Fitting a minibinder to a bacterial AbiEii/AbiGii nucleotidyl transferase toxin

The site on this toxin combines aromatic and aliphatic side chains with charged ones. A binder must cover the greasy surface without burying polar groups that lack a partner. Here a 65-residue binder with two helices is edited in rounds, each compared with the best design so far, called the template. Every structure and outcome is a model's prediction, untested by experiment.

Target sequence: MLAGGTGLALQLGHRLSEDFDFFRTDKFNVQRLHPDLKKISSYRTLQEDEHTLTIFMEGVKISFFCVVDPFIFKTVEYPIFFLANIQDIALMKLIAISSRGSRKDFIDLQTILRHGYRLQDLLNLIPKKYGKERGNTYHILKSLTYFDDAEKEPMPRMLEPFNWKECRNNFIRLSHSLVLP

Starting binder: MTDDILRLLLEFVRFYKEFVRSLLEKVSRRNGMSPEKAREVLRRIQRRMDRLEKAIERYLERESR

In silico complex, binder last:
Amino acid sequence: MLAGGTGLALQLGHRLSEDFDFFRTDKFNVQRLHPDLKKISSYRTLQEDEHTLTIFMEGVKISFFCVVDPFIFKTVEYPIFFLANIQDIALMKLIAISSRGSRKDFIDLQTILRHGYRLQDLLNLIPKKYGKERGNTYHILKSLTYFDDAEKEPMPRMLEPFNWKECRNNFIRLSHSLVLP
Amino acid sequence: MTDDILRLLLEFVRFYKEFVRSLLEKVSRRNGMSPEKAREVLRRIQRRMDRLEKAIERYLERESR
């Protein structure tokens, strides 16, 4: 399953994204990929545990994630891979923002909203994907107006006009009207 | 299977290369950055994808011999 920023960019075309983020939901130790990956080319390991392997190979950042949370919407099917549904990507962006929100995460979520998805609807779906214990909707709501970490990062390479200040103000406005599920 | 992962990665890289090539053909119609800068960035991405594709292909070719 391809998701993350590149999975979204392939569907919305709003910005360049070069990181390959592969997700699986079965029990698999992603560190067991090393023998085969080493056969391709040399690489640096940027992050590694039982559930995450991030490498830098041939100038490309590639991540393999084993996650416990289901993908709850219909995927986009290709002959040899699947793209995650935009709504599943949106929920993952909400969780990412609640942990350490990058500028790309806010931009991606804003772009999703501009394509007709309502933030209240997405927030209401968090318990379905993550459950009560893993989906802290109160913390997510607070994080949607915390921009300090994101603003330390440069703008990504946009393929359409984008105004960061307008994006920030939109999330502030939306946060005042959201109701916790 | 790990061989399935290598084939998956190869096919995805090929798909992504075609996506980038499509963007290069449309760059003069895009807003957001200058057409010249956009083409430069997209060509650099294409070169990185070419290297990764060839590295995977070389391994798969050796396995078939």

Problem: Round 1 changes L to H at position 9, in binder helix 1, and R to K at position 30, in the loop. How does the design fare?

Solution: It is a far poorer predicted binder, and the template stays. L9 lies against target F22 and I62, whereas R30 only grazes the target. The variant cannot be placed reliably, so its contacts are unknown, but a polar ring among hydrophobic neighbours is the likelier cause.

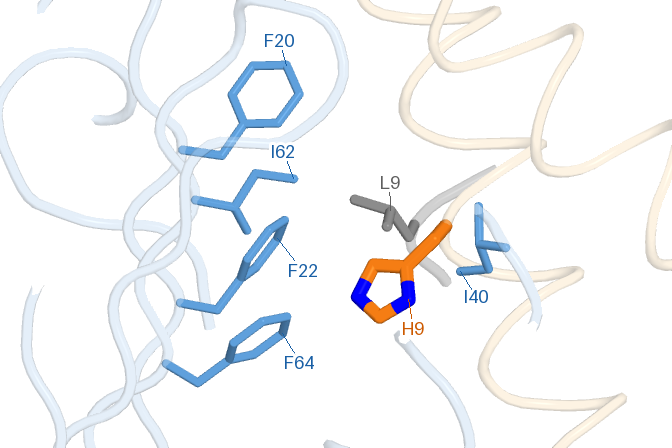
L to H at position 9 near target F22 and I62, with the old side chain gray, the new one orange and target residues blue. The close-ups each come from a single predicted structure, whose polar contacts are dashed; a bond that most other predictions lack is treated as absent in the text.

Problem: What follows from F to H at position 19, in helix 1, with M to P at loop position 33?

Solution: Predicted affinity increases, and this becomes the template. H19 touches target L10 just as F19 does, while P33 gives up methionine's faint contact with target R157 and M158. Proline might stiffen the loop, but the contacts explain little and neither edit can be credited alone.

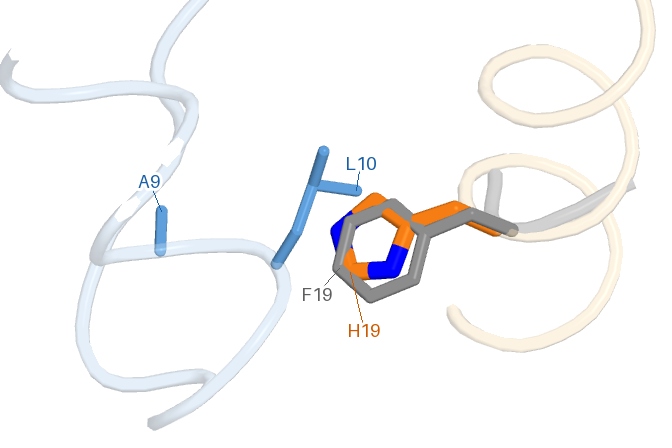
F to H at position 19, beside target A9 and L10.

Problem: Round 3 pairs F to L at position 12, in helix 1, with I to S at position 56, in helix 2. What happens?

Solution: The predicted loss is large, so both edits are dropped. In the template, F12 nestles among target L2, L10, F20, F22 and F81, and I56 covers target I40. Both replacements offer less hydrophobic surface, but no dependable complex emerges to show which matters.

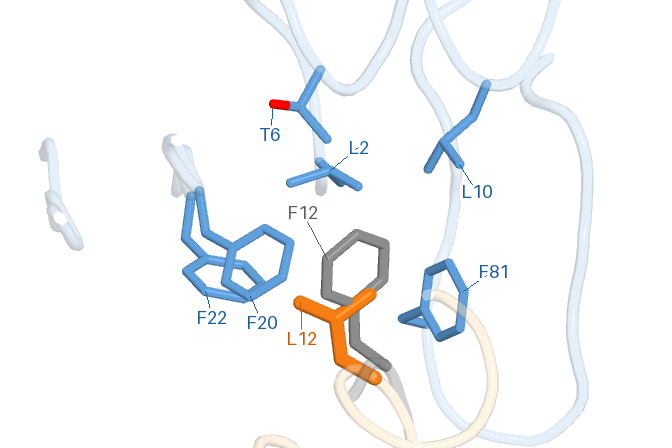
F to L at position 12, among target L2, L10, F20, F22 and F81.

Problem: What does L to E at position 8, in helix 1, do on its own?

Solution: The design is predicted to bind better, and E8 is kept. Like leucine, glutamate reaches target F22 and F81, but it adds a hydrogen bond to the backbone of target M1. The position seems to suit a carbon stem with a polar tip. Binder I5 also gains contact with target R24 and F28.

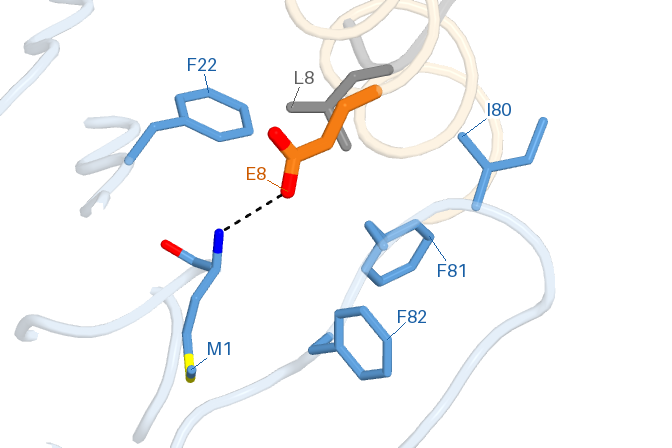
L to E at position 8, near target M1, F22 and F81.

Problem: How about L to F at position 9, with A to I at position 55 in helix 2?

Solution: Predicted affinity decreases, leaving the template unchanged. F9 adds target F20 to leucine's partners, and I55 reaches beyond target I40 to E58. However, binder E8 loses target F22, and binder I56 loses target I40. The larger side chains may be displacing their neighbours.

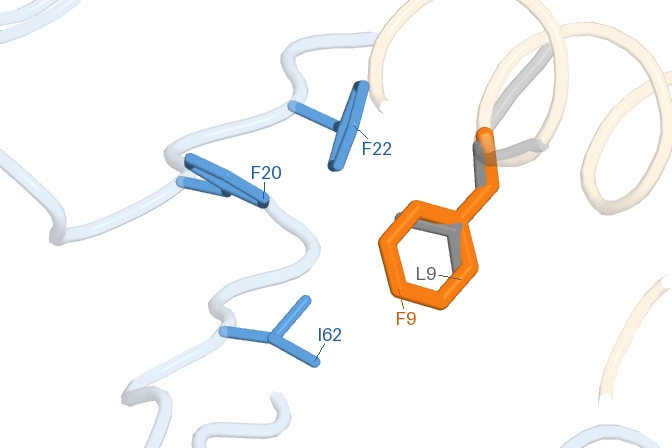
L to F at position 9, beside target F20, F22 and I62.

Problem: Round 6 makes L to V at position 9 and E to G at position 11, both in helix 1. What is the result?

Solution: This is a better predicted binder, and both edits go forward. V9 keeps target F22 and trades I62 for F64. G11 only brushes target I80, which glutamate lay against. A compact hydrophobic residue may seat the helix better, or removing a charge beside I80 may help; the round cannot separate them.

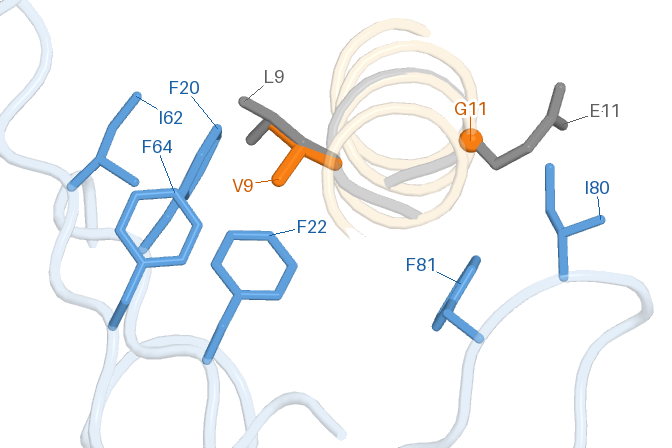
L to V at position 9 and E to G at position 11, near target F22, F64, I80 and F81.

Problem: What comes of Y to V at position 16, in helix 1, with K to E at position 37, in helix 2?

Solution: The pair is predicted to bind far worse and is discarded. Y16 contacts target T6 and F20 and hydrogen-bonds to the backbone of target S17. Valine touches target L10 and F20 but cannot make that bond. E37 replaces a like-charge encounter with a salt bridge to target R157, so suspicion falls on position 16.

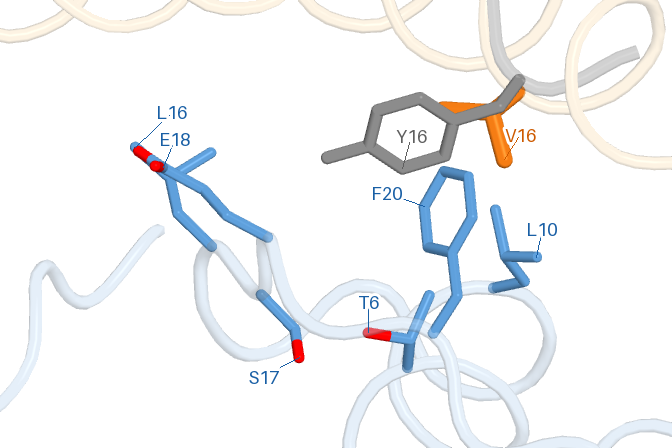
Y to V at position 16, near target T6, L10, S17 and F20.

Problem: Round 8 combines L to Y at position 23, in helix 1, with A to M at position 55. Which way does it go?

Solution: It is a predicted loss, and the template stands. Y23 keeps leucine's contact with target L159. M55 leaves target I40 for E58, while binder R51 and L52 stop lying against E58. Crowding at position 55 is plausible, though tyrosine could contribute.

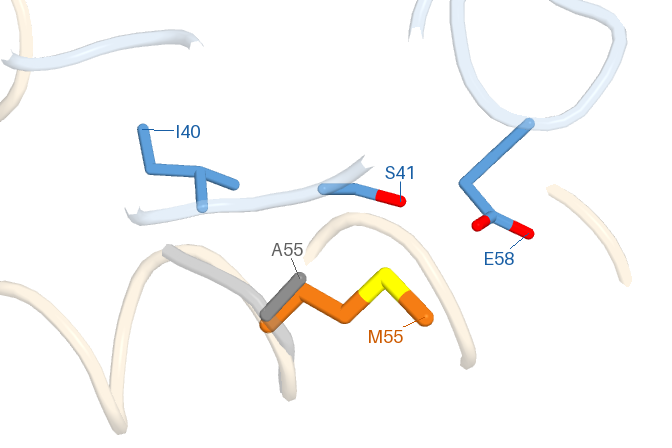
A to M at position 55, near target I40, S41 and E58.

Problem: What is the effect of Y to F at position 59, in helix 2?

Solution: Predicted affinity is essentially unchanged, so Y59 stays. The ring still rests on target D36, K39 and I40, and only the hydrogen bond to D36 goes. That bond apparently adds little, perhaps because water competes for it.

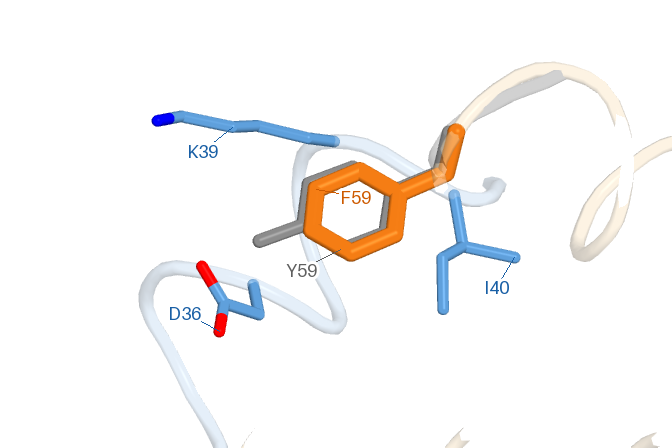
Y to F at position 59, against target D36, K39 and I40.

Problem: And if Y to F at position 59 comes with I to M at position 45, also in helix 2?

Solution: Predicted binding again holds level, and neither edit is kept. F59 behaves as before. M45 retains target E18 but loses target L16, a contact that appears dispensable.

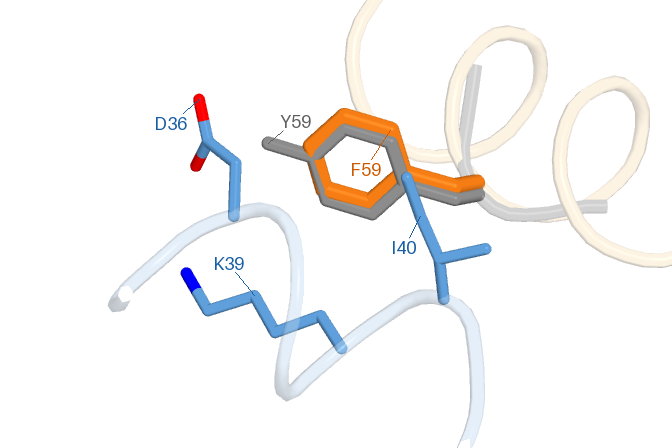
Y to F at position 59, beside target D36, K39 and I40.

Problem: Round 11 makes F to A at position 12 and E to A at position 40, in helix 2. How does it compare?

Solution: The design is predicted to bind about as well, and the template remains. A12 still meets target F20, F22 and F81 but loses L2, T6 and L10, while binder Y16 picks up L10. Position 40 has no lasting contact either way. The large ring thus seems replaceable, which shifts suspicion in round 3 toward serine at position 56.

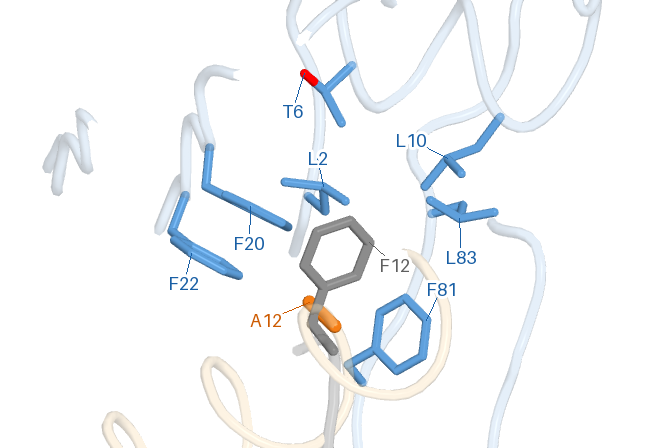
F to A at position 12, among target L2, T6, L10, F20, F22 and F81.

Problem: What about L to I at position 6 and F to V at position 15, both in helix 1?

Solution: There is no clear predicted gain or loss, and the edits are set aside. I6 covers target I40 as leucine does. V15 loses target L10 but keeps Y78 and F81, suggesting that a smaller hydrophobic residue suffices.

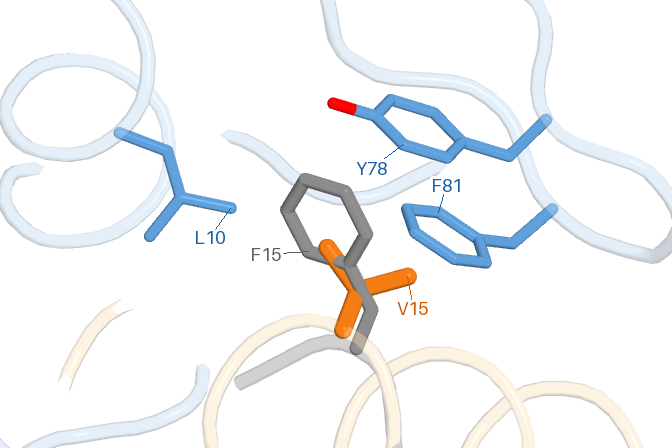
F to V at position 15, near target L10, Y78 and F81.

Problem: What does Y to V at position 16 do alone?

Solution: Predicted affinity decreases sharply, so Y16 stays. The model finds no reliable arrangement for the complex. This edit is enough to account for round 7, probably because valine lacks both tyrosine's reach and its hydroxyl for the backbone of target S17.

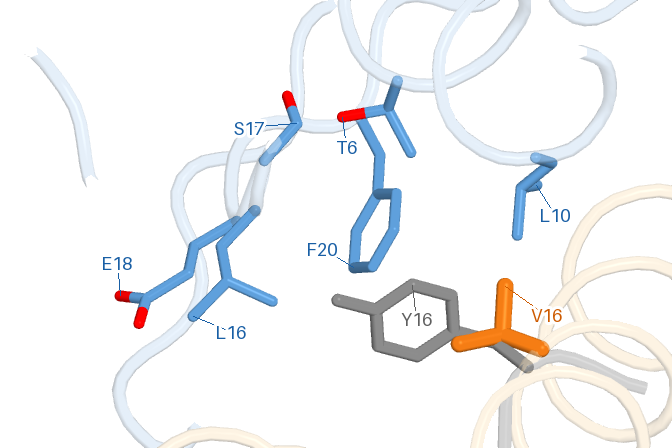
Y to V at position 16, beside target T6, S17 and F20.

Problem: Round 14 joins F to H at position 12 with A to Y at position 55. What happens?

Solution: The result is a much poorer predicted binder and is dropped. H12 hydrogen-bonds to the backbone of target F82 but loses T6, L10 and F20. Y55 spreads from target I40 onto S41 and E58. Polarity in a greasy pocket, bulk at position 55, or both could be responsible.

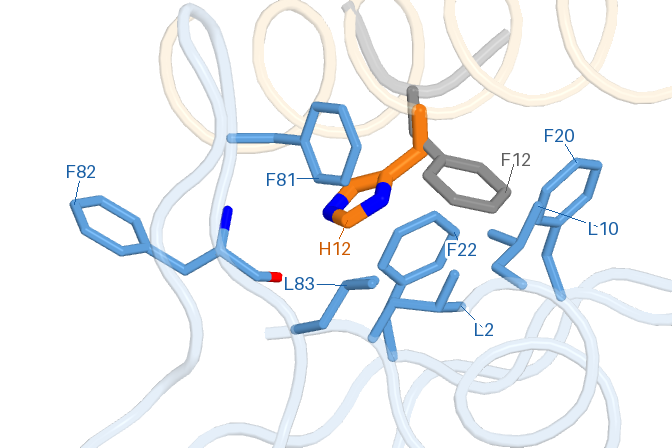
F to H at position 12, near target L10, F20, F81 and F82.

Problem: How does K to E at position 37 fare with A to V at position 38, in helix 2?

Solution: Predicted affinity stays about the same, as does the template. E37 again forms a salt bridge with target R157, and V38 loses alanine's glancing contact with it. The charge pair may be too exposed to water to count for much.

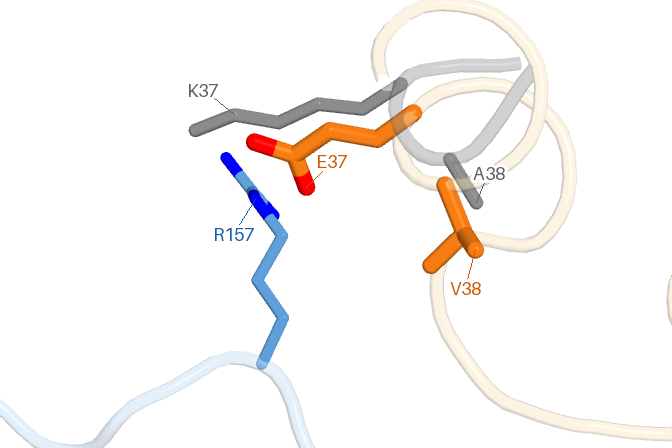
K to E at position 37 and A to V at position 38, near target R157.

Problem: What follows from E to F at position 8 with Y to F at position 59?

Solution: A large predicted loss follows, and neither edit is kept. F8 touches target M1, F22, F81 and F82 but gives up the hydrogen bond to the backbone of M1. F59 again loses its bond to target D36. Since that edit alone is neutral, position 8 is the likely cause.

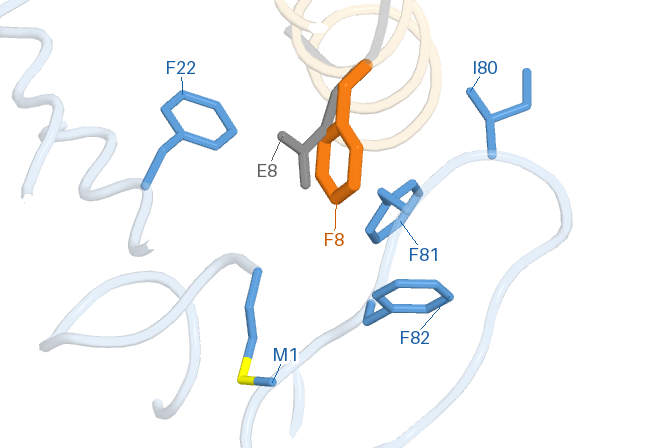
E to F at position 8, near target M1, F22, F81 and F82.

The best design is the template from round 6, with E8, V9, G11, H19 and P33. It is predicted to bind far better than the start, and its interface is modelled with confidence.

Final binder: MTDDILREVLGFVRFYKEHVRSLLEKVSRRNGPSPEKAREVLRRIQRRMDRLEKAIERYLERESR

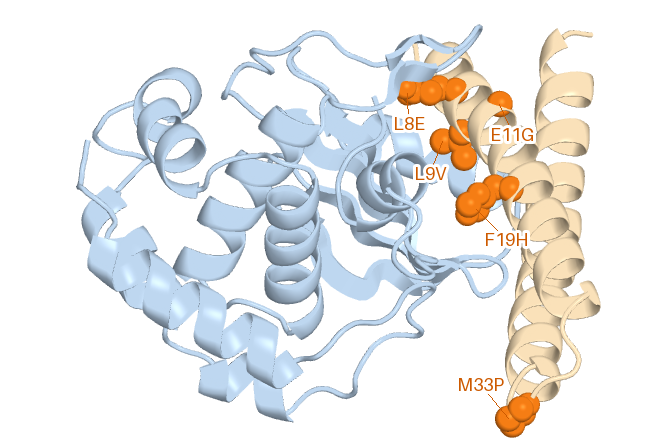
The final complex, with the target pale blue, the binder pale orange and side chains that differ from the start as orange spheres.

The predictions favor a hydrophobic binder face with polar groups that reach the target's backbone. The clearest cases are tyrosine at position 16, bonding to target S17, and glutamate at position 8, bonding to target M1. Binder positions 9, 12 and 15 cover the aromatic patch around target F20, F22 and F81. They appear to suit nonpolar side chains, compact at 9, with some freedom of size at 12 and 15. Near target I40, the predictions favor alanine at 55, a hydrophobic residue at 56 and a ring at 59.

Avoid valine at 16 and phenylalanine at 8. On weaker evidence from paired edits, also avoid histidine at 9 or 12, bulk at 55 and serine at 56. Expect little from a salt bridge to target R157 or a hydrogen bond to target D36.